The starting design was an antibody Fv that sat against a helix and the neighbouring loops and strands of its target, a bacterial RNA-binding S4 domain-containing protein.

Target sequence: MMDIPIRDEVIRLGQFLKLANLIDSGSEAKAVIADGSVQVNGEVETRRGRQLRVDDVVTVGGQSARVIAE

Starting design: VH: EVQLVESGGGLVKPGGSLRLSCAASGFTLKYGPSHWVRQTPEKRLEWVATISGEDGSTYFPDSVKGRFTISRDNAKNSLYLQMNSLRAEDTAVYYCARPYYQYVGGVARLTDVWGQGTTVTVSS VL: DIVMTQTPLSLSVTPGQPASISCKSSQRPKYKLFSRFLNWYLQKPGQSPQLLIYYISNRASGVPDRFSGSGSGTDFTLKISRVEAEDVGVYYCMQRLPGQLTFGGGTKVEIK

A model of the two together, with the target as the first chain:
Amino acid sequence: MMDIPIRDEVIRLGQFLKLANLIDSGSEAKAVIADGSVQVNGEVETRRGRQLRVDDVVTVGGQSARVIAE
Amino acid sequence: EVQLVESGGGLVKPGGSLRLSCAASGFTLKYGPSHWVRQTPEKRLEWVATISGEDGSTYFPDSVKGRFTISRDNAKNSLYLQMNSLRAEDTAVYYCARPYYQYVGGVARLTDVWGQGTTVTVSS
Amino acid sequence: DIVMTQTPLSLSVTPGQPASISCKSSQRPKYKLFSRFLNWYLQKPGQSPQLLIYYISNRASGVPDRFSGSGSGTDFTLKISRVEAEDVGVYYCMQRLPGQLTFGGGTKVEIK
């Protein structure tokens, strides 16, 4: 599992996927989140704007990334 | 127990219409994408339609676009396929299917849910 | 359009021996993450397809560890380390794409 530091208190799911280098673009974020393949804390999330905070875990494509503080 | 059950198949003449239903139990359909996939007499699997989870966007291959529509009734937790202008090549067993994640021991695992299928025969 | 090509079309395997099935896509998906959305399914006689492997190499719930998947880019492989009688059926690969699913033509596995 990768630990990904964020600068602010929250980050939106689509921005986090890009920050974690799991996608290349916002268009890809929209597509993969809408596909239903992204989970937040083990729960399928289809909202690109889902807010993530420290200790939230995103799982997609067999890979997991955790939000940590900078 | 999670389950998908298709119904509405039958014999129909070319140019006719048919509406398939898929009832879901044990989970909520709108939280993920749902698909119709058909299996031809030659045992090929062909994707037919998708409806996305929350925003309800729909997608179709060119072979059925404009003839088929997909919809979801969240109150009934059911998926539908409306098939119009049917052709002989639409003859198949129609499955509804979608991804389902189980969280086991802190790890999410994918377990697709597929129905048993409903047979559509398009014949003069 | 992406076409998924499976080889071989059929296998006849002695119980306890290994089996290997290839799946090749005609091109890579547009989006990086979708290149990982390659699944394998088994359809046993008289049943619906069942998920075996998702995201190239992850076993679905309840799938024995004798099943393994591998690959990258456009070339993917399903291996069964020791084939058992319950493994007979037709195996399909499937590539998920934005708003689209594409299946391979299938590989029939039987016991000789």

Residues are numbered sequentially along each chain, not by an antibody scheme. All structures and binding outcomes described here were computed rather than measured.

The light chain's CDR-L1 lay along the target helix, with light Tyr31, Leu33 and Phe34 against it and light Lys32 forming a salt bridge to nearby target Asp24. Light Arg96 paired with target Asp35 at the helix's far end, while light Phe37 and Tyr55 met the target loop at Gly61. On the heavy side, Tyr101 and Tyr103 of CDR-H3 covered target Gln39, Gly42 and Val44, and Glu54 of CDR-H2 reached target Thr46.

The first mutant carried heavy p.Ala108Val, at a CDR-H3 alanine that only grazed target Gln39. The predicted outcome for engagement of the target was an improvement, and this became the working design, the basis for further mutation. The valine rested against target Gln39 and Thr59, both in strands. Its branched side chain probably filled space that alanine's methyl group could not reach.

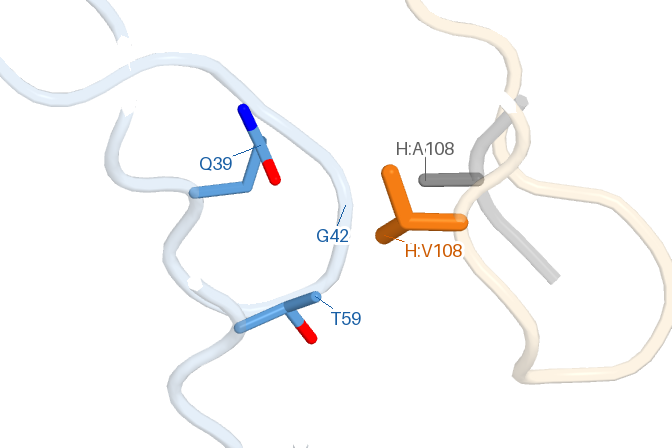
Heavy p.Ala108Val beside target Gln39, Gly42 and Thr59, with the old side chain gray, the new one orange and target residues blue. Throughout, dashed lines are the polar contacts of just the one model drawn; only those that persist from model to model count as bonds in the text.

Heavy p.Val108Asp then put an acid in place of the valine lying on target Gln39 and Thr59. The mutation seemed to hurt predicted binding badly, and valine stayed. No reliable bound arrangement emerged, but a likely reason was the cost of stripping water from a carboxylate without offering it a positive partner.

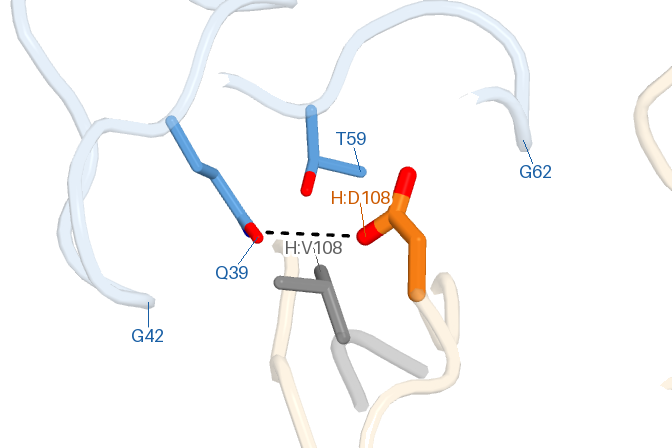
Heavy p.Val108Asp near target Gln39, Gly42, Thr59 and Gly62.

The next mutant combined heavy p.Tyr103Asn with light p.Leu33Lys. The tyrosine had covered target Asn41 and Gly42, while the leucine touched target Val32 and Val60 and hydrogen-bonded through its backbone to target Glu28. Predicted affinity after these mutations was sharply reduced, and neither was kept. The antibody could not be placed with confidence. Losing an aromatic surface or pushing a charge against valines could each have been responsible.

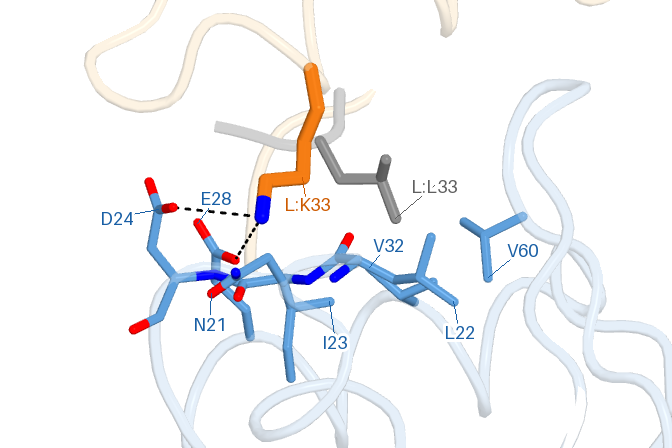
Light p.Leu33Lys among target residues including Ile23, Glu28, Val32 and Val60.

Heavy p.Val104Tyr and heavy p.Arg109Asp together changed CDR-H3 residues that had no consistent contact with the target. With both in place, the binder was predicted to underperform the working design, so they were dropped. The new residues made no lasting contact either, leaving the result unexplained by the interface. An indirect effect on loop shape or charge was possible.

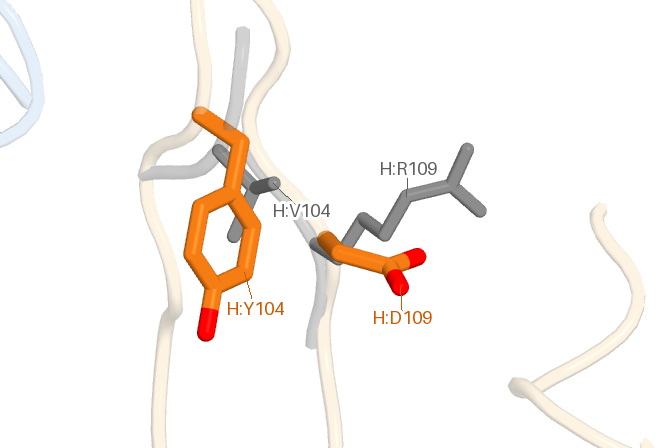
Heavy p.Val104Tyr and p.Arg109Asp, with no target residue near enough to be drawn.

Light p.Leu33Thr placed a smaller, polar residue where leucine met target Val32 and Val60 and bonded through its backbone to target Glu28. Introduced into this binder, it was a large improvement for modelled binding and joined the working design. Threonine kept the backbone bond and the Val60 contact, gave up Val32, and added a side-chain hydrogen bond to Glu28. Nearby, light Tyr31 gained a hydrogen bond to target Ser27, and light Lys32 engaged target Ile23 and the backbone of Asn21. Threonine probably suited this partly polar site because it offered a hydroxyl to the acid and a methyl group to the nonpolar surface. Light Arg96 lost its hydrogen bond to target Ser37, apparently a tolerable cost.

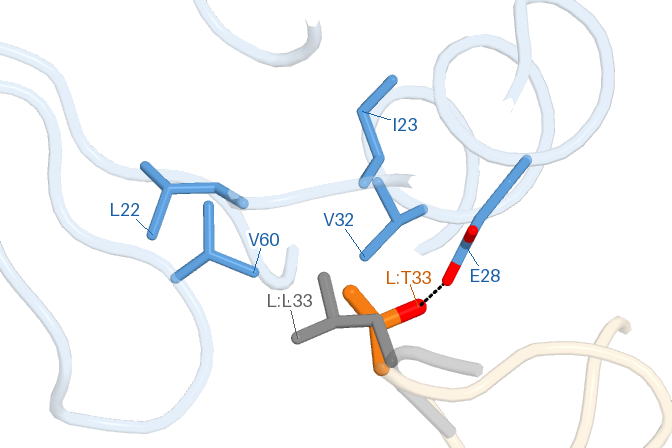
Light p.Leu33Thr with target Leu22, Ile23, Glu28, Val32 and Val60.

In CDR-L3, light p.Arg96Asn replaced the arginine that formed a salt bridge with target Asp35. The computed outcome for target engagement was a severe loss, and arginine was retained. The mutant had no dependable pose. Asparagine can form hydrogen bonds, but it presumably lacked the reach and positive charge needed here.

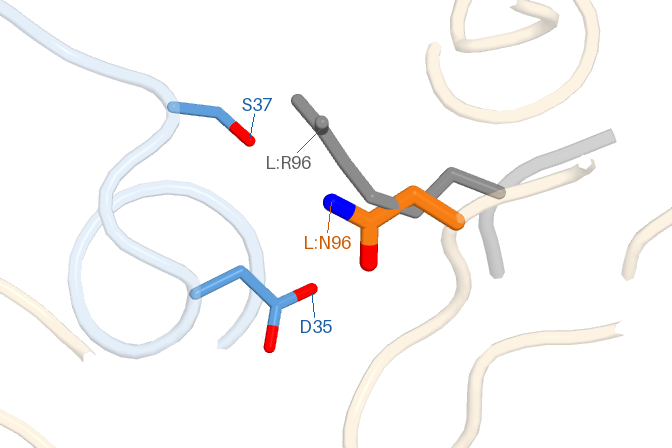
Light p.Arg96Asn beside target Asp35 and Ser37.

Another mutant paired heavy p.Val108Asn with light p.Tyr31Asn. The valine had contacted target Gln39 and Thr59, and the tyrosine had lain across target Ser27, Glu28 and Ala31, hydrogen-bonding to the serine. The pair seemed to damage modelled binding greatly and was set aside. No convincing complex was obtained. Both mutations exchanged packing surface for a small amide, so the blame could not be assigned to either alone.

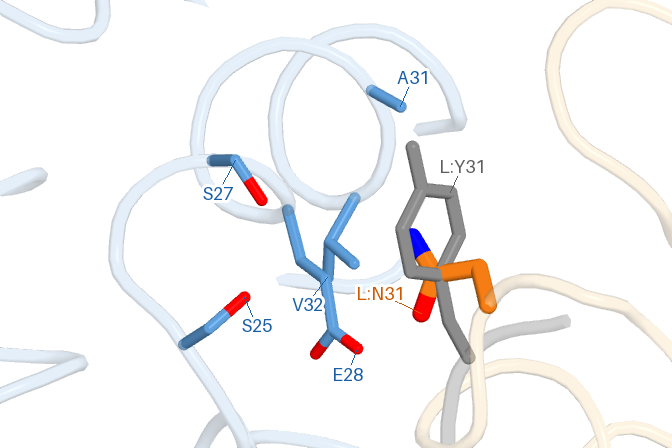
Light p.Tyr31Asn near target residues including Ser27, Glu28 and Ala31.

Light p.Arg96Ala cut the partner of target Asp35 back to a methyl group. Expected affinity for the target was much reduced, and the working design stood. Again the pose was uncertain. Since both a polar and a nonpolar replacement fared poorly, the likeliest explanation was the loss of arginine's long, charged side chain.

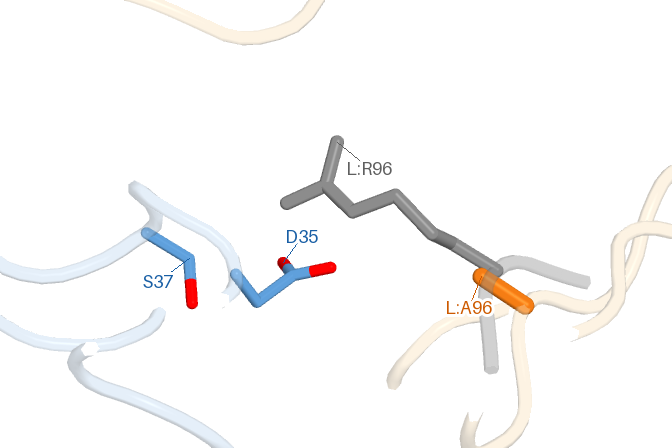
Light p.Arg96Ala, laid onto the earlier design's pose, with target Asp35 and Ser37.

Light p.Thr33Asp altered the threonine that hydrogen-bonded to target Glu28 and touched target Val60. With aspartate in place, the binder was predicted to fall far short of the working design, which kept threonine. There was no trustworthy structure to inspect, but aspartate would probably repel Glu28 and offer little to Val60. Being small and polar was evidently not enough.

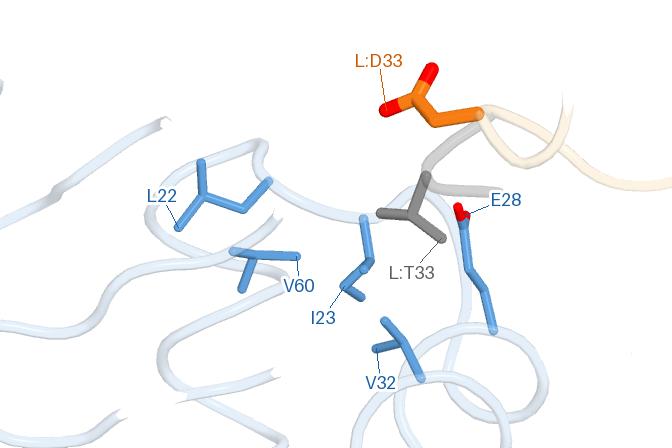
Light p.Thr33Asp, superimposed on the earlier design's pose, near target Glu28, Val32 and Val60.

Heavy p.Val108Ser came together with light p.Lys32Asn. The valine had sat on target Gln39 and Thr59, while the lysine formed a salt bridge with target Asp24 and also contacted target Asn21, Ile23 and Glu28. In this binder, the combination was a major setback for predicted binding and was discarded. Serine hydrogen-bonded to Gln39 and still touched Thr59. Asparagine kept the backbone bond to Glu28 but traded the salt bridge for a hydrogen bond and lost Asn21 and Ile23. Other CDR-L1 contacts shifted, with light Tyr31 leaving target Ser27. The new hydrogen bonds apparently did not repay the lost charge pairing and packing, though each mutation's share was unknown.

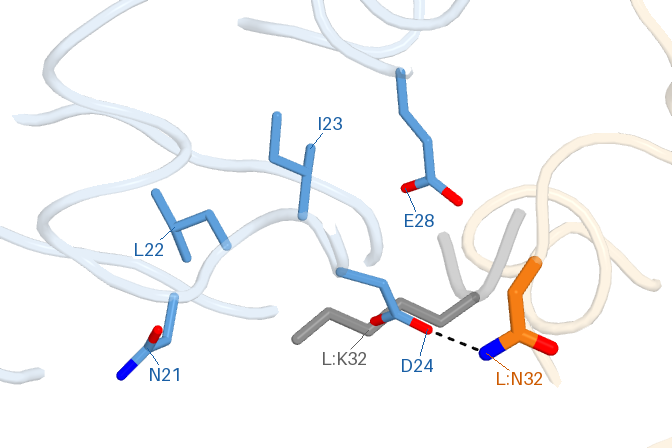
Light p.Lys32Asn with target Asn21, Leu22, Ile23, Asp24 and Glu28.

In CDR-L2, light p.Tyr55Leu replaced a ring that rested on target Gly61 and Gly62. The modelled outcome for engagement was a loss, so tyrosine remained. Leucine reached only Gly61. Heavy Tyr101 also exchanged its packing on target Gln39 and Val44 for hydrogen bonds, and heavy Tyr103 left target Asn41. Glycines leave their backbone exposed, and a flat ring probably covered it better than a branched chain.

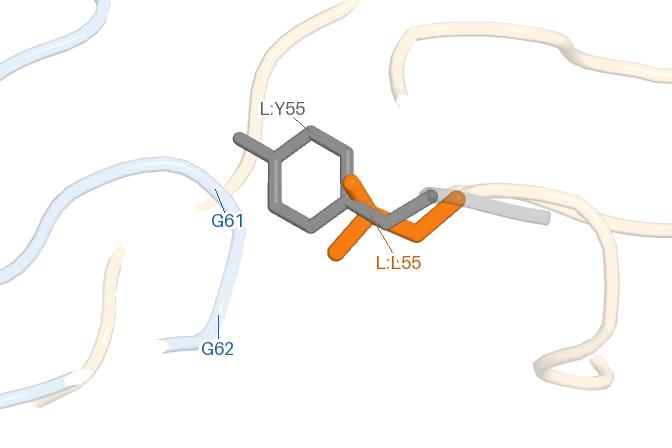
Light p.Tyr55Leu beside target Gly61 and Gly62.

Light p.Tyr31Val shortened the residue that spanned target Ser27, Glu28 and Ala31. This seemed to hurt computed binding severely, and it was not carried forward. Valine touched only Glu28, and neighbouring light Lys32 lost its salt bridge to target Asp24, along with contacts to target Asn21 and Ile23. The tyrosine may therefore have both covered the helix and helped to position its neighbour.

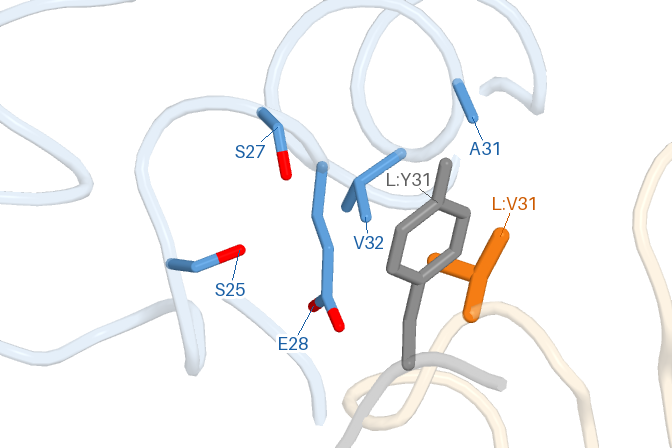
Light p.Tyr31Val with target Ser25, Ser27, Glu28, Ala31 and Val32.

Light p.Tyr31Ile put a somewhat longer aliphatic side chain in place of the same helix-covering tyrosine. Predicted affinity was reduced, and tyrosine again stayed. Isoleucine also touched only target Glu28. Light Lys32 lost contacts to target Asn21 and Ile23, and light Phe34 left target Ala31. The salt bridge to target Asp24 survived, which might explain why the loss was milder than with valine.

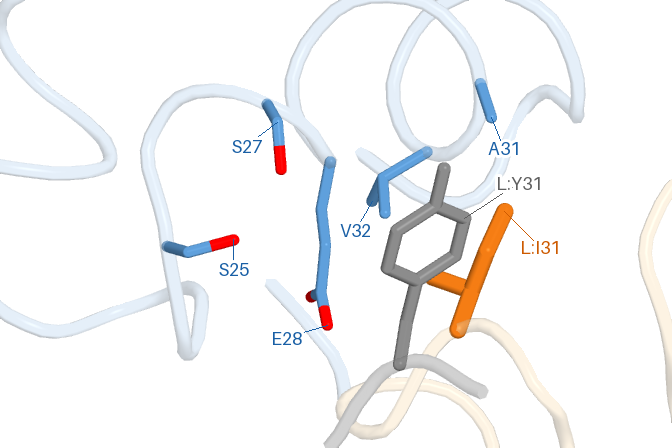
Light p.Tyr31Ile near target residues including Ser27, Glu28 and Ala31.

Heavy p.Val108Tyr brought a large ring to the valine's site on target Gln39 and Thr59. With it in place, the binder was expected to bind far less well than the working design, and valine was kept. Tyrosine touched and hydrogen-bonded to Gln39 but lost Thr59, while heavy Tyr103, light Tyr31 and light Tyr55 all gave up some contact. The ring was probably too bulky to fit without disturbing how the antibody sat.

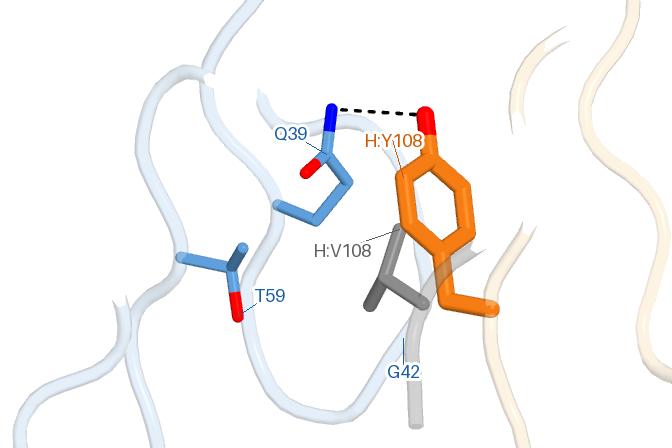
Heavy p.Val108Tyr beside target Gln39, Gly42 and Thr59.

Heavy p.Tyr31Lys, in CDR-H1, was combined with heavy p.Glu54Val. This tyrosine had only brushed target Val44, while the glutamate lay against target Thr46 and hydrogen-bonded to it. Introduced together, they were an improvement for predicted binding, and both entered the working design. The lysine made only glancing contact with target Val44 and Thr46, and the valine settled against target Ala34 and Thr46. Heavy Ser52 gained a hydrogen bond to the backbone of target Ala34, and light Arg96 regained its bond to target Ser37. In the starting design heavy Glu54 had been close to target Glu45, so relief of repulsion may have added to better packing, but neither mutation was tested alone.

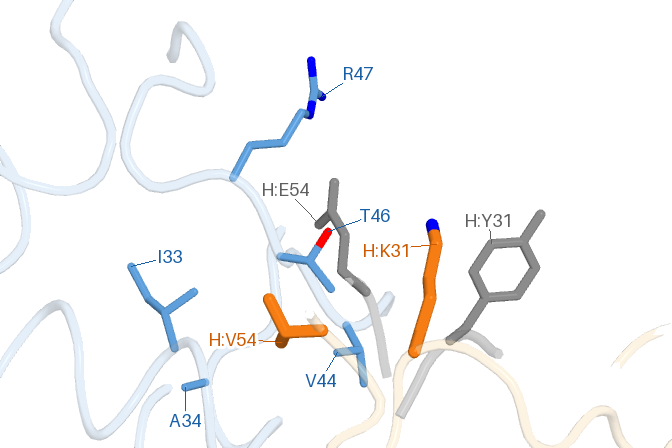
Heavy p.Glu54Val and p.Tyr31Lys with target Ile33, Ala34, Val44, Thr46 and Arg47.

Heavy p.Gly32Val added a side chain at a CDR-H1 position with no regular target contact. The predicted outcome for engagement was essentially no change, and the working design kept glycine. Valine reached target Val44 and heavy Tyr101 gained contact with target Gly36, but heavy Ser52 lost its bond to target Ala34. The gains and the loss may have cancelled out.

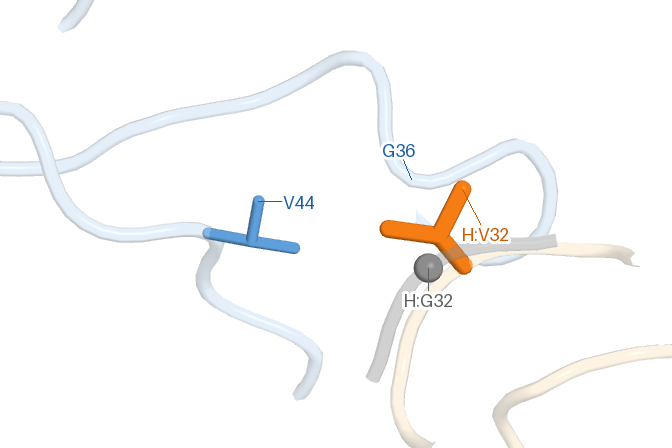
Heavy p.Gly32Val near target Gly36 and Val44.

Light p.Tyr55Glu exchanged the ring on target Gly61 and Gly62 for a flexible acid. It seemed to hurt modelled binding greatly and was not adopted. Glutamate still touched Gly61 and hydrogen-bonded to the backbone of Gly62. As with leucine, the flat cover was gone, and holding a charge against this uncharged loop probably added to the penalty.

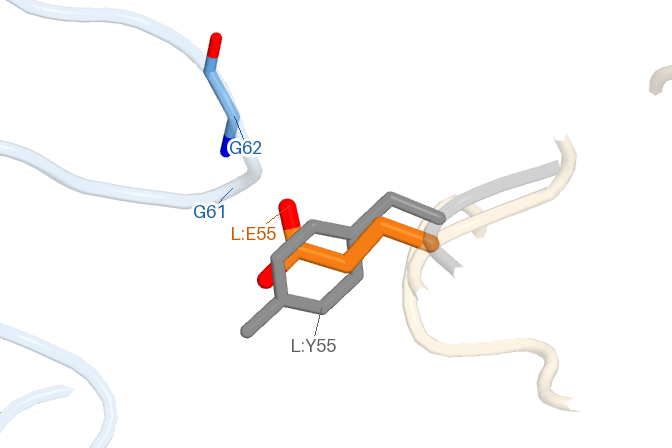
Light p.Tyr55Glu with target Gly61 and Gly62.

The best design overall carried heavy p.Tyr31Lys, p.Glu54Val and p.Ala108Val together with light p.Leu33Thr. It was predicted to bind far better than the starting design, and its interface was modelled with confidence.

Final design: VH: EVQLVESGGGLVKPGGSLRLSCAASGFTLKKGPSHWVRQTPEKRLEWVATISGVDGSTYFPDSVKGRFTISRDNAKNSLYLQMNSLRAEDTAVYYCARPYYQYVGGVVRLTDVWGQGTTVTVSS VL: DIVMTQTPLSLSVTPGQPASISCKSSQRPKYKTFSRFLNWYLQKPGQSPQLLIYYISNRASGVPDRFSGSGSGTDFTLKISRVEAEDVGVYYCMQRLPGQLTFGGGTKVEIK

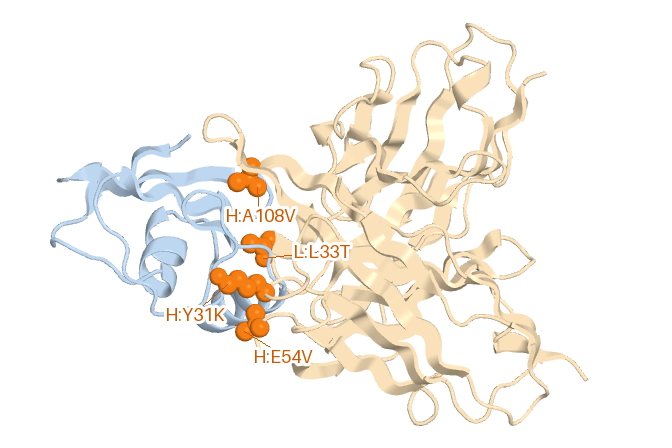
The whole final complex, with the target pale blue, the binder pale orange and side chains that differ from the start shown as orange spheres.

Against this target, the predictions favored long, positive side chains facing the acids at either end of the helix: light Arg96 at target Asp35 and, on less direct evidence, light Lys32 at target Asp24. They favored tyrosine at light position 31, along the helix, and at light position 55, over the glycine loop. Light Phe34 and Phe37 and heavy Tyr101 and Tyr103 supplied further aromatic contact, although none was mutated alone.

Elsewhere the predictions preferred compact, branched residues matched to their surroundings. Threonine at light position 33 served both target Glu28 and Val60, and valine at heavy position 108 fitted target Gln39 and Thr59. Valine at heavy position 54 and lysine at heavy position 31 were supported only as a pair. The changes to avoid were acids at light positions 33 and 55 or heavy position 108, a bulky ring at heavy position 108, and aliphatic replacements for light Tyr31 and Tyr55. An added hydrogen bond was not enough for a predicted gain when it came at the expense of a salt bridge or well-fitted packing.